Researcher: The target is shikimate kinase from Actinomycetota.

Target sequence: MSRPDLVLVGIPGAGKSTVAALVAQSLGVPVVEVDDLVEAELGAPADEVFADGETLYREVEERVSLAALQGPGVVALASGAVESALVRDALAGLPVAWLRTSVASATRRLGMNSFGMEALVAIRNRMDAMLAQRAPCYAAVATLVVDTDRLSASQVASAVLQQGAVQ

Starting minibinder: GYRTRTLRFRPRDDPDREYVFRFRRDLDRPGDRNRVYVDARFAIELNDGRLVPVVINNVHMSLDKLRLLFELAGITGENFDNEGEVD

Computed backbone of the complex, before any changes:
């Protein structure tokens, strides 16, 4: 069995997919997108995965994440995968970069600033709660933290390569 | 071409309220399996119980982002009835 060259964690809007692609290109290794593996496992397109809410998604996400952590490449984990104790245990000893992004930056990158003032306040309020719940999990597994708010995806990838994945 | 699917969700404790998610997928674009264009109308419940409507128009999304929308709407599968849209 092999192990990941790097694992990326962070909230939605942190840029995990773009940064994963850039780092993987630099290292000459594959990108492993957990979302792609979830879709392949279910045999269903994304718009059907959520027809019954998120229960099936969460169960498959955990299993697929654990499988991805047994192979090579740059793994982009879904934002909630770290809530699984099994996933956190599997991350132990692996190079894990937390792309730490403020809710303000994440909402801008997700295009949510265009929804109007009242909606944006509500979205940020819910995302603040989500981050408060998940941040201890990210902190517990991360071997490297990159603050992304003032960096482009290329700058984040460079920082990851200089500080973590090279080791 | 495009494939369109509409899902409608009603909270079990407030069935007069309806959240709508319309997914549109470009069948001619290779490698876009996990991405859909989403139009959505739902509400976010604040800590004080107030419901804030959210309207999303034609946003290209990954599974992770789509999960975020469901999480923001509070749709967990057990608390909403899914009516499924068929024509």
């Amino acid at each position: 069995m092999s192990r990941p060259d790097l694992v990326l964690v962070g909230i939605p809007g942190a840029g995990k997919s773009t940064v994963a692609a850039l780092v993987a290109q630099s290292l000459g290794v594959p990108v492993v997108e957990v979302d792609d593996l979830v879709e392949a496992e279910l045999g269903a397109p994304a718009d059907e995965v959520f027809a019954d809410g998120e229960t099936l998604y969460r169960e498959v996400e955990e299993r697929v994440s654990l499988a991805a952590l047994q192979g090579p490449g740059v793994v982009a984990l879904a934002s909630g995968a770290v809530e699984s104790a099994l996933v956190r245990d599997a991350l132990a000893g692996l190079p894990v970069a937390w792309l730490r992004t403020s809710v303000a930056s994440a909402t801008r990158r997700l295009g949510m600033n265009s929804f109007g003032m009242e909606a944006l306040v509500a979205i940020r309020n819910r995302m603040d709660a989500m981050l408060a719940q998940r941040a201890p999990c990210y902190a517990a597994v991360a071997t490297l933290v990159v603050d992304t708010d003032r960096l482009s995806a290329s700058q984040v990838a460079s920082a990851v390569l200089q500080q973590g994945a090279v080791q | 071409g495009y494939r369109t699917r509409t899902l409608r969700f009603r909270p079990r404790d407030d069935p007069d309220r309806e959240y709508v998610f319309r997914f549109r997928r470009d069948l001619d674009r290779p490698g876009d399996r996990n991405r859909v264009y989403v139009d959505a109308r739902f509400a976010i419940e604040l800590n004080d119980g107030r419901l804030v409507p959210v309207v999303i128009n034609n946003v290209h999304m990954s599974l992770d982002k789509l999960r975020l929308l469901f999480e923001l709407a509070g749709i967990t599968g057990e608390n909403f009835d899914n009516e499924g849209e068929v024509d």

Modeller: All structures and binding changes here are computed predictions, unconfirmed by measurement.

Researcher: The first round makes binder edits L46A, E71S and G77E. Strand residue L46 rests on target A122, helix residue E71 contacts target R126 and M130 and pairs with R134, and loop residue G77 grazes target D52. Should I expect these edits to leave binding intact, or change it?

Modeller: Change it, for the better, by prediction, so this becomes the baseline. A46 and S71 largely let go, while E77 lies against target G53 and hydrogen-bonds to E54 and T55. That anchoring may outweigh the losses, though no edit is isolated.

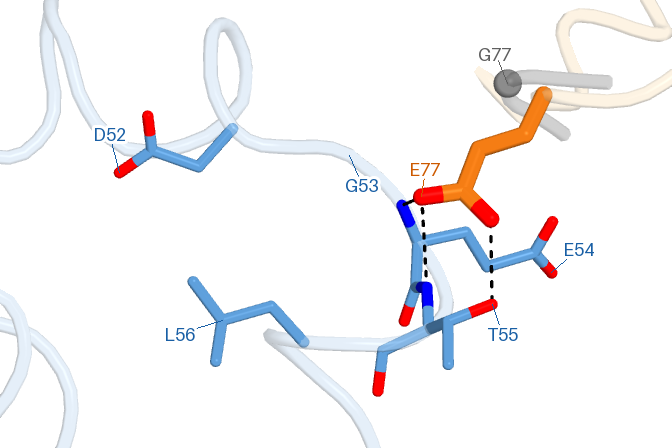
G77E near target D52 to L56, with the old side chain gray, the new one orange and target residues blue. Here and below, any dashes link polar atoms that lie close in one sampled model; the text goes by what most predictions agree on, which may be fewer bonds.

Researcher: Strand residue R50 forms a salt bridge with target E118, and helix residue L68 nestles among target P12, M112, M127 and M130. With R50E and L68G, does the binder become less sticky?

Modeller: Yes, far less sticky in the prediction, and the baseline stays. No reliable bound arrangement emerges. Plausibly glycine empties a greasy patch and loosens the helix, while glutamate repels target E118.

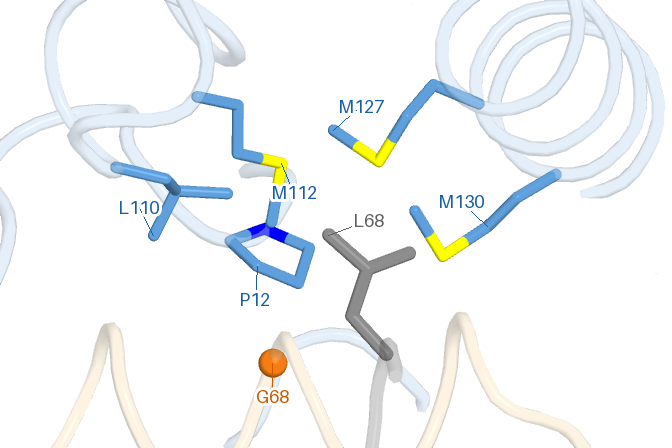
L68G with target P12, L110, M112, M127 and M130.

Researcher: Strand residue F23 touches target D47. Helix residue D64 contacts target P12, K16 and S79, but sits near the like charge of D35. How would binding shift with F23I and D64R?

Modeller: It is predicted to strengthen, and both edits carry forward. I23 still touches target D47, and R64 forms salt bridges with target E33, D35 and D36. Matching that acidic cluster with a positive charge is the likely benefit, although F23I may contribute.

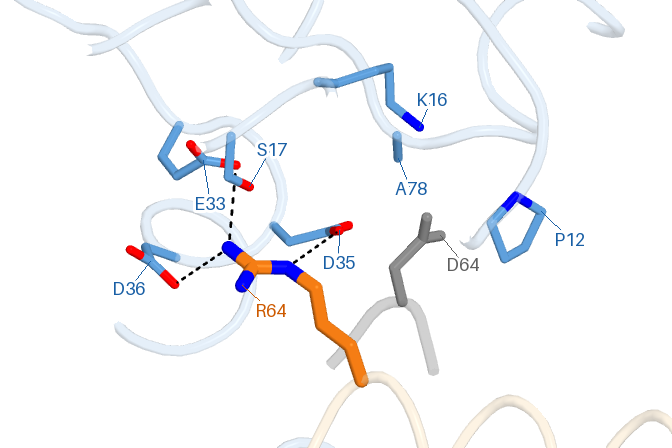
D64R with target P12, K16, E33, D35 and D36.

Researcher: Strand residue E45 only brushes target R126, while loop residue E77 lies on target G53 and hydrogen-bonds to the E54 backbone. Does E45D with E77H weaken binding?

Modeller: Yes, it is predicted to, so neither is kept. D45 remains marginal. H77 rests on target D52 and G53 without the hydrogen bond, a loss that may explain the decline.

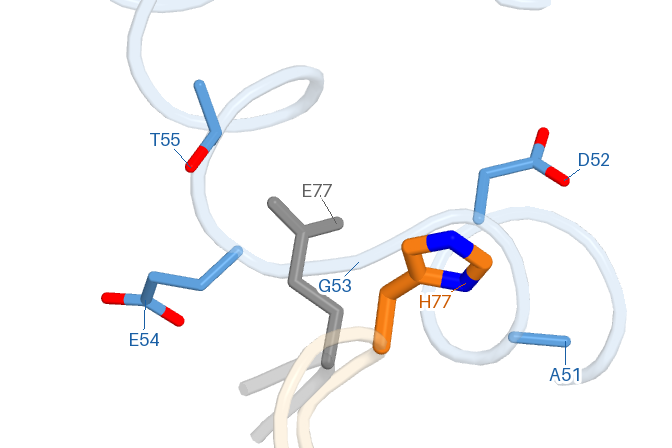
E77H beside target A51 to T55.

Researcher: Now E77H comes with L68M, whose leucine touches target P12 and M112 in the baseline. Would you call this variant better, worse or a tie?

Modeller: Worse, as modelled, and the baseline holds. M68 additionally reaches target L110 and M127, but H77 hardly engages the target. Both variants containing E77H fall back, which casts suspicion on histidine without clearing its partners.

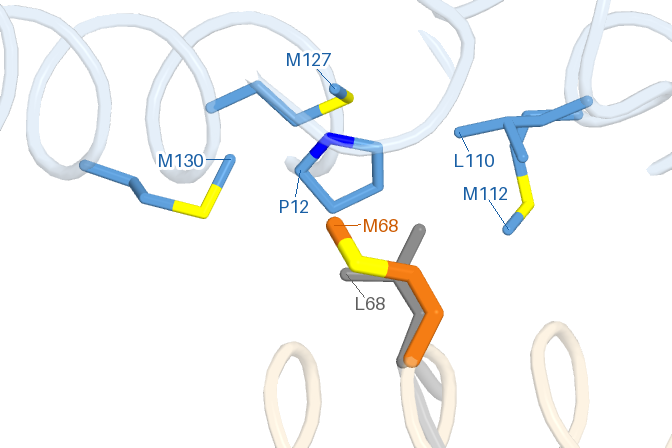
L68M among target P12, L110, M112, M127 and M130.

Researcher: Strand residue R25 leans on target P45. Should I expect R25K to leave binding intact, or change it?

Modeller: Leave it about intact, by prediction, and the baseline keeps arginine. K25 makes no lasting contact, suggesting that touching target P45 adds little.

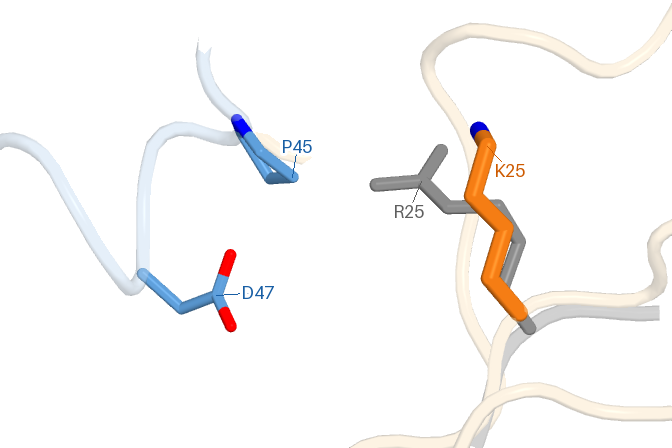
R25K near target P45 and D47.

Researcher: Loop residue N47 sits against target N125. With N47L, does the binder become less sticky?

Modeller: No, it is computed to be about equally sticky, and the edit is left out. Leucine also meets target N125, while binder V52 loses target A122. A nonpolar side chain seems to offer no advantage beside this polar residue.

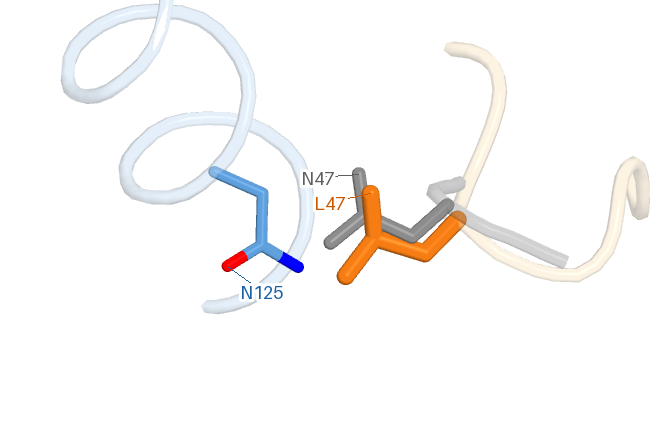
N47L beside target N125.

Researcher: Loop residue N34 skims target D36 and E39. How would binding shift if the binder took on N34G?

Modeller: It is not expected to shift appreciably, so N34 stays. Glycine has no persistent contact, and the asparagine probably offers little to lose.

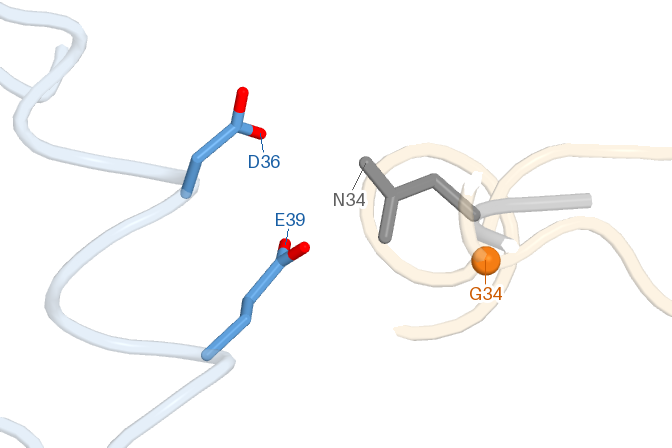
N34G near target D36 and E39.

Researcher: N34S edits that same loop position, alongside L72K in the helix, where leucine lies against target M112, I123 and R126. Does the pair weaken binding?

Modeller: Yes, greatly, according to the prediction, and both are dropped. The binder has no dependable placement. Since position 34 tolerates glycine, L72K is the likelier cause: it would put a positive charge among nonpolar groups and beside target R126.

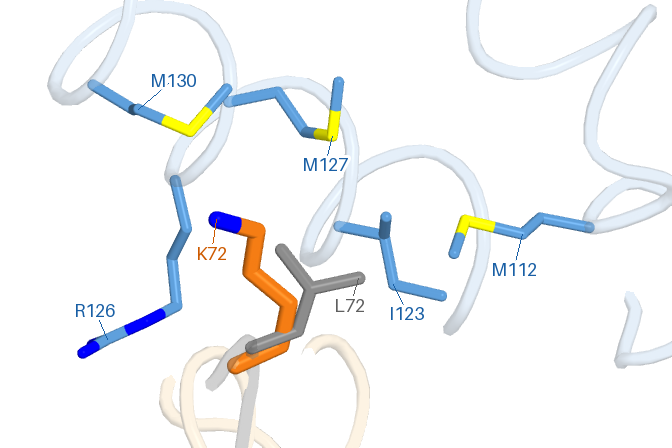
L72K with target M112, I123, R126, M127 and M130.

Researcher: Helix residue L69 touches target F115. Is L69M better, worse or a tie?

Modeller: A predicted tie, leaving the baseline unchanged. Methionine keeps target F115 and adds M112. Either hydrophobic side chain appears adequate, and extra reach need not bring a gain.

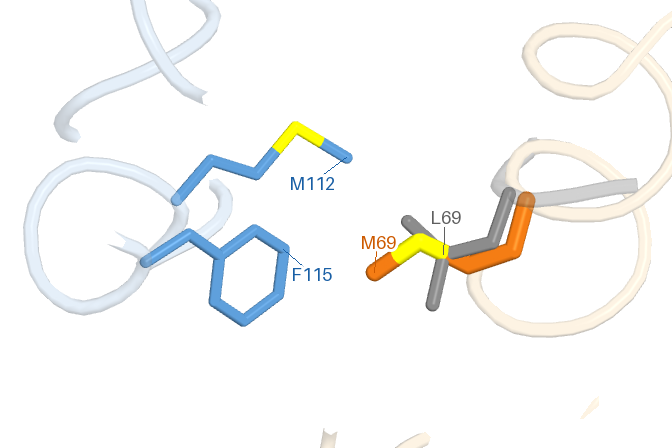
L69M with target M112 and F115.

Researcher: In the binder's helix, L63 touches target E39, R64 pairs with target E33, D35 and D36, and L72 meets target M112, I123 and R126. Should I expect L63F, R64E and L72E together to leave binding intact, or change it?

Modeller: Change it, much for the worse, in the prediction, so none is kept. The binder shifts position. F63 meets target D35 and Y57, E64 pairs with target K16 but lies near D35, and E72 pairs with target R126 but loses M112. The new salt bridges probably cannot repay acid facing acid and a lost leucine, though the edits' shares are unresolved.

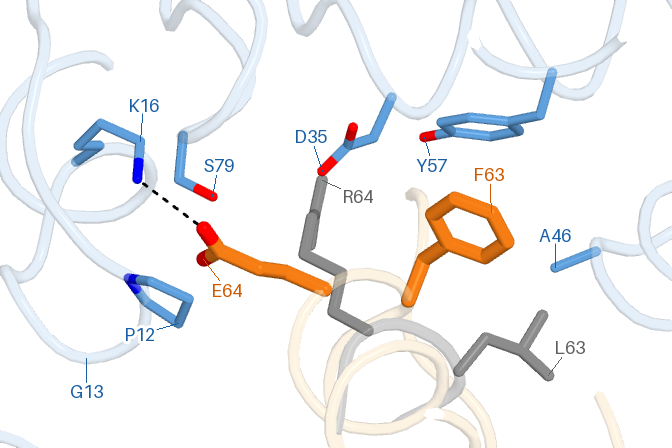
R64E and L63F with target P12, K16, D35 and Y57.

Researcher: Strand residue I23 contacts target D47. Does I23V make the binder less sticky?

Modeller: No, about equally sticky as modelled, and I23 remains. The shorter valine has no steady partner, so that contact seems dispensable.

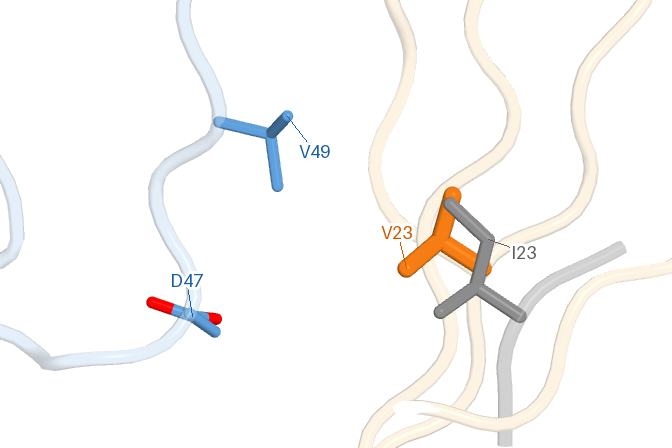
I23V near target D47 and V49.

Researcher: Strand residue R50 pairs with target E118, and helix residue R67 lies along target F50 and Y57. How would binding shift with R50Y and R67Q?

Modeller: It is expected to weaken, so both arginines stay. Each replacement only grazes the old partners. Either the lost charge pair or the reduced packing against aromatic rings could be responsible.

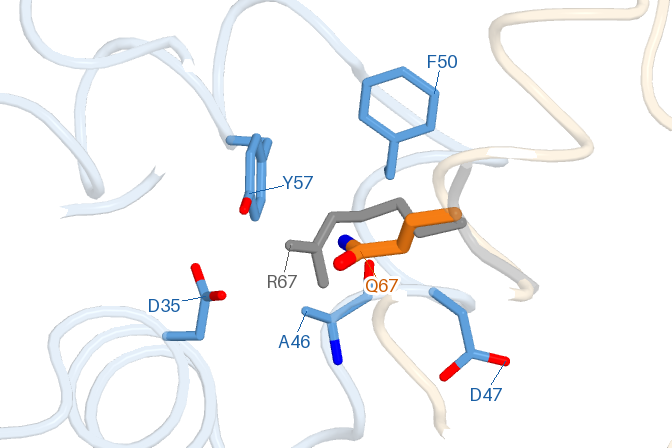
R67Q with target D35, D47, F50 and Y57.

Researcher: Helix residue F70 rests against target D47 and F50. Does F70Q weaken binding?

Modeller: No, it strengthens predicted binding and joins the baseline. Q70 scarcely reaches target F50, so its own contacts don't explain the gain. Elsewhere, binder R5 and N47 gain hydrogen bonds to target D47 and N125, and binder K65 meets target F115, while salt bridges to target E118 and E33 disappear. Removing the ring may let the binder settle differently.

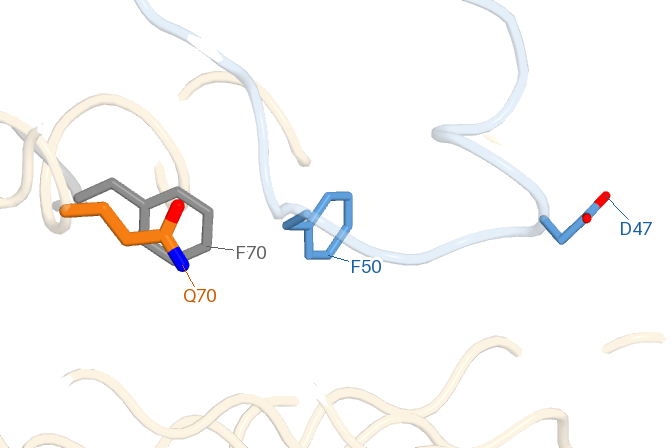
F70Q beside target D47 and F50.

Researcher: Helix residue K65 hydrogen-bonds to the backbone of target L110 and lies across M112 and F115. How would you tag K65E: better, worse or tie?

Modeller: Worse, by prediction, so lysine stays. E65 touches target L110 but gives up the hydrogen bond and the other packing. Lysine can donate to a backbone carbonyl and lay its long chain over nonpolar neighbours, a role that glutamate probably cannot fill.

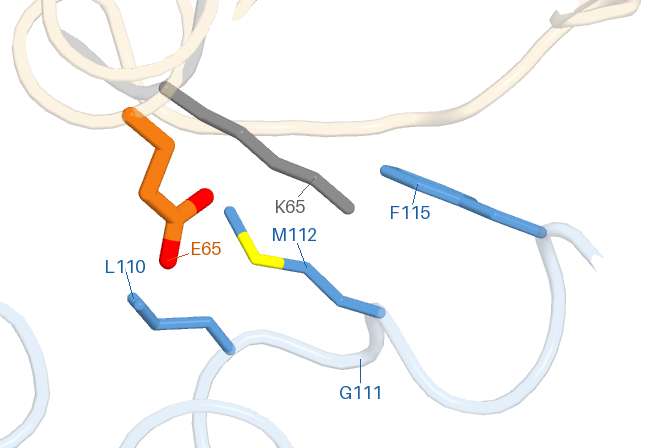
K65E with target L110, G111, M112 and F115.

Researcher: Which design comes out best overall?

Modeller: The one carrying F23I, L46A, D64R, F70Q, E71S and G77E. It is predicted to bind far better than the start, with a confidently modelled interface.

Its sequence: GYRTRTLRFRPRDDPDREYVFRIRRDLDRPGDRNRVYVDARFAIEANDGRLVPVVINNVHMSLRKLRLLQSLAGITEENFDNEGEVD

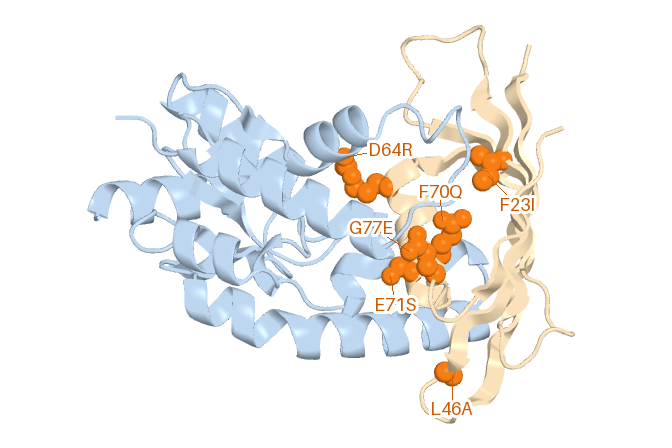
The whole final complex, with the target pale blue, the binder pale orange and side chains that differ from the start as orange spheres.

Researcher: What does this target want from a binder?

Modeller: The predictions favor a helix with hydrophobic side chains in the target's nonpolar patches. Binder L68, L69 and L72 together cover target P12, M112, F115, R126 and M127, while binder L63 and L66 meet target F50. From the strands, I44, V52, V54 and I56 add packing along the target's surface from F115 to R126.

Around that core, they favor arginine at binder position 64, facing target D35, D36 and E39 in the best design, and lysine at 65, reaching the backbone of target L110. Glutamate at 77 suits the target backbone near G53, and the arginines at 50 and 67 look worth retaining. Glutamine is preferred over phenylalanine at 70. Of these preferences, only those at 65 and 70 rest on single edits.

The substitutions made singly at binder positions 23, 25, 34, 47 and 69 barely move predicted binding. The predictions argue against glutamate at 65 and, on the evidence of combined edits, against an acid at 64, glycine at 68, a charge at 72 and histidine at 77.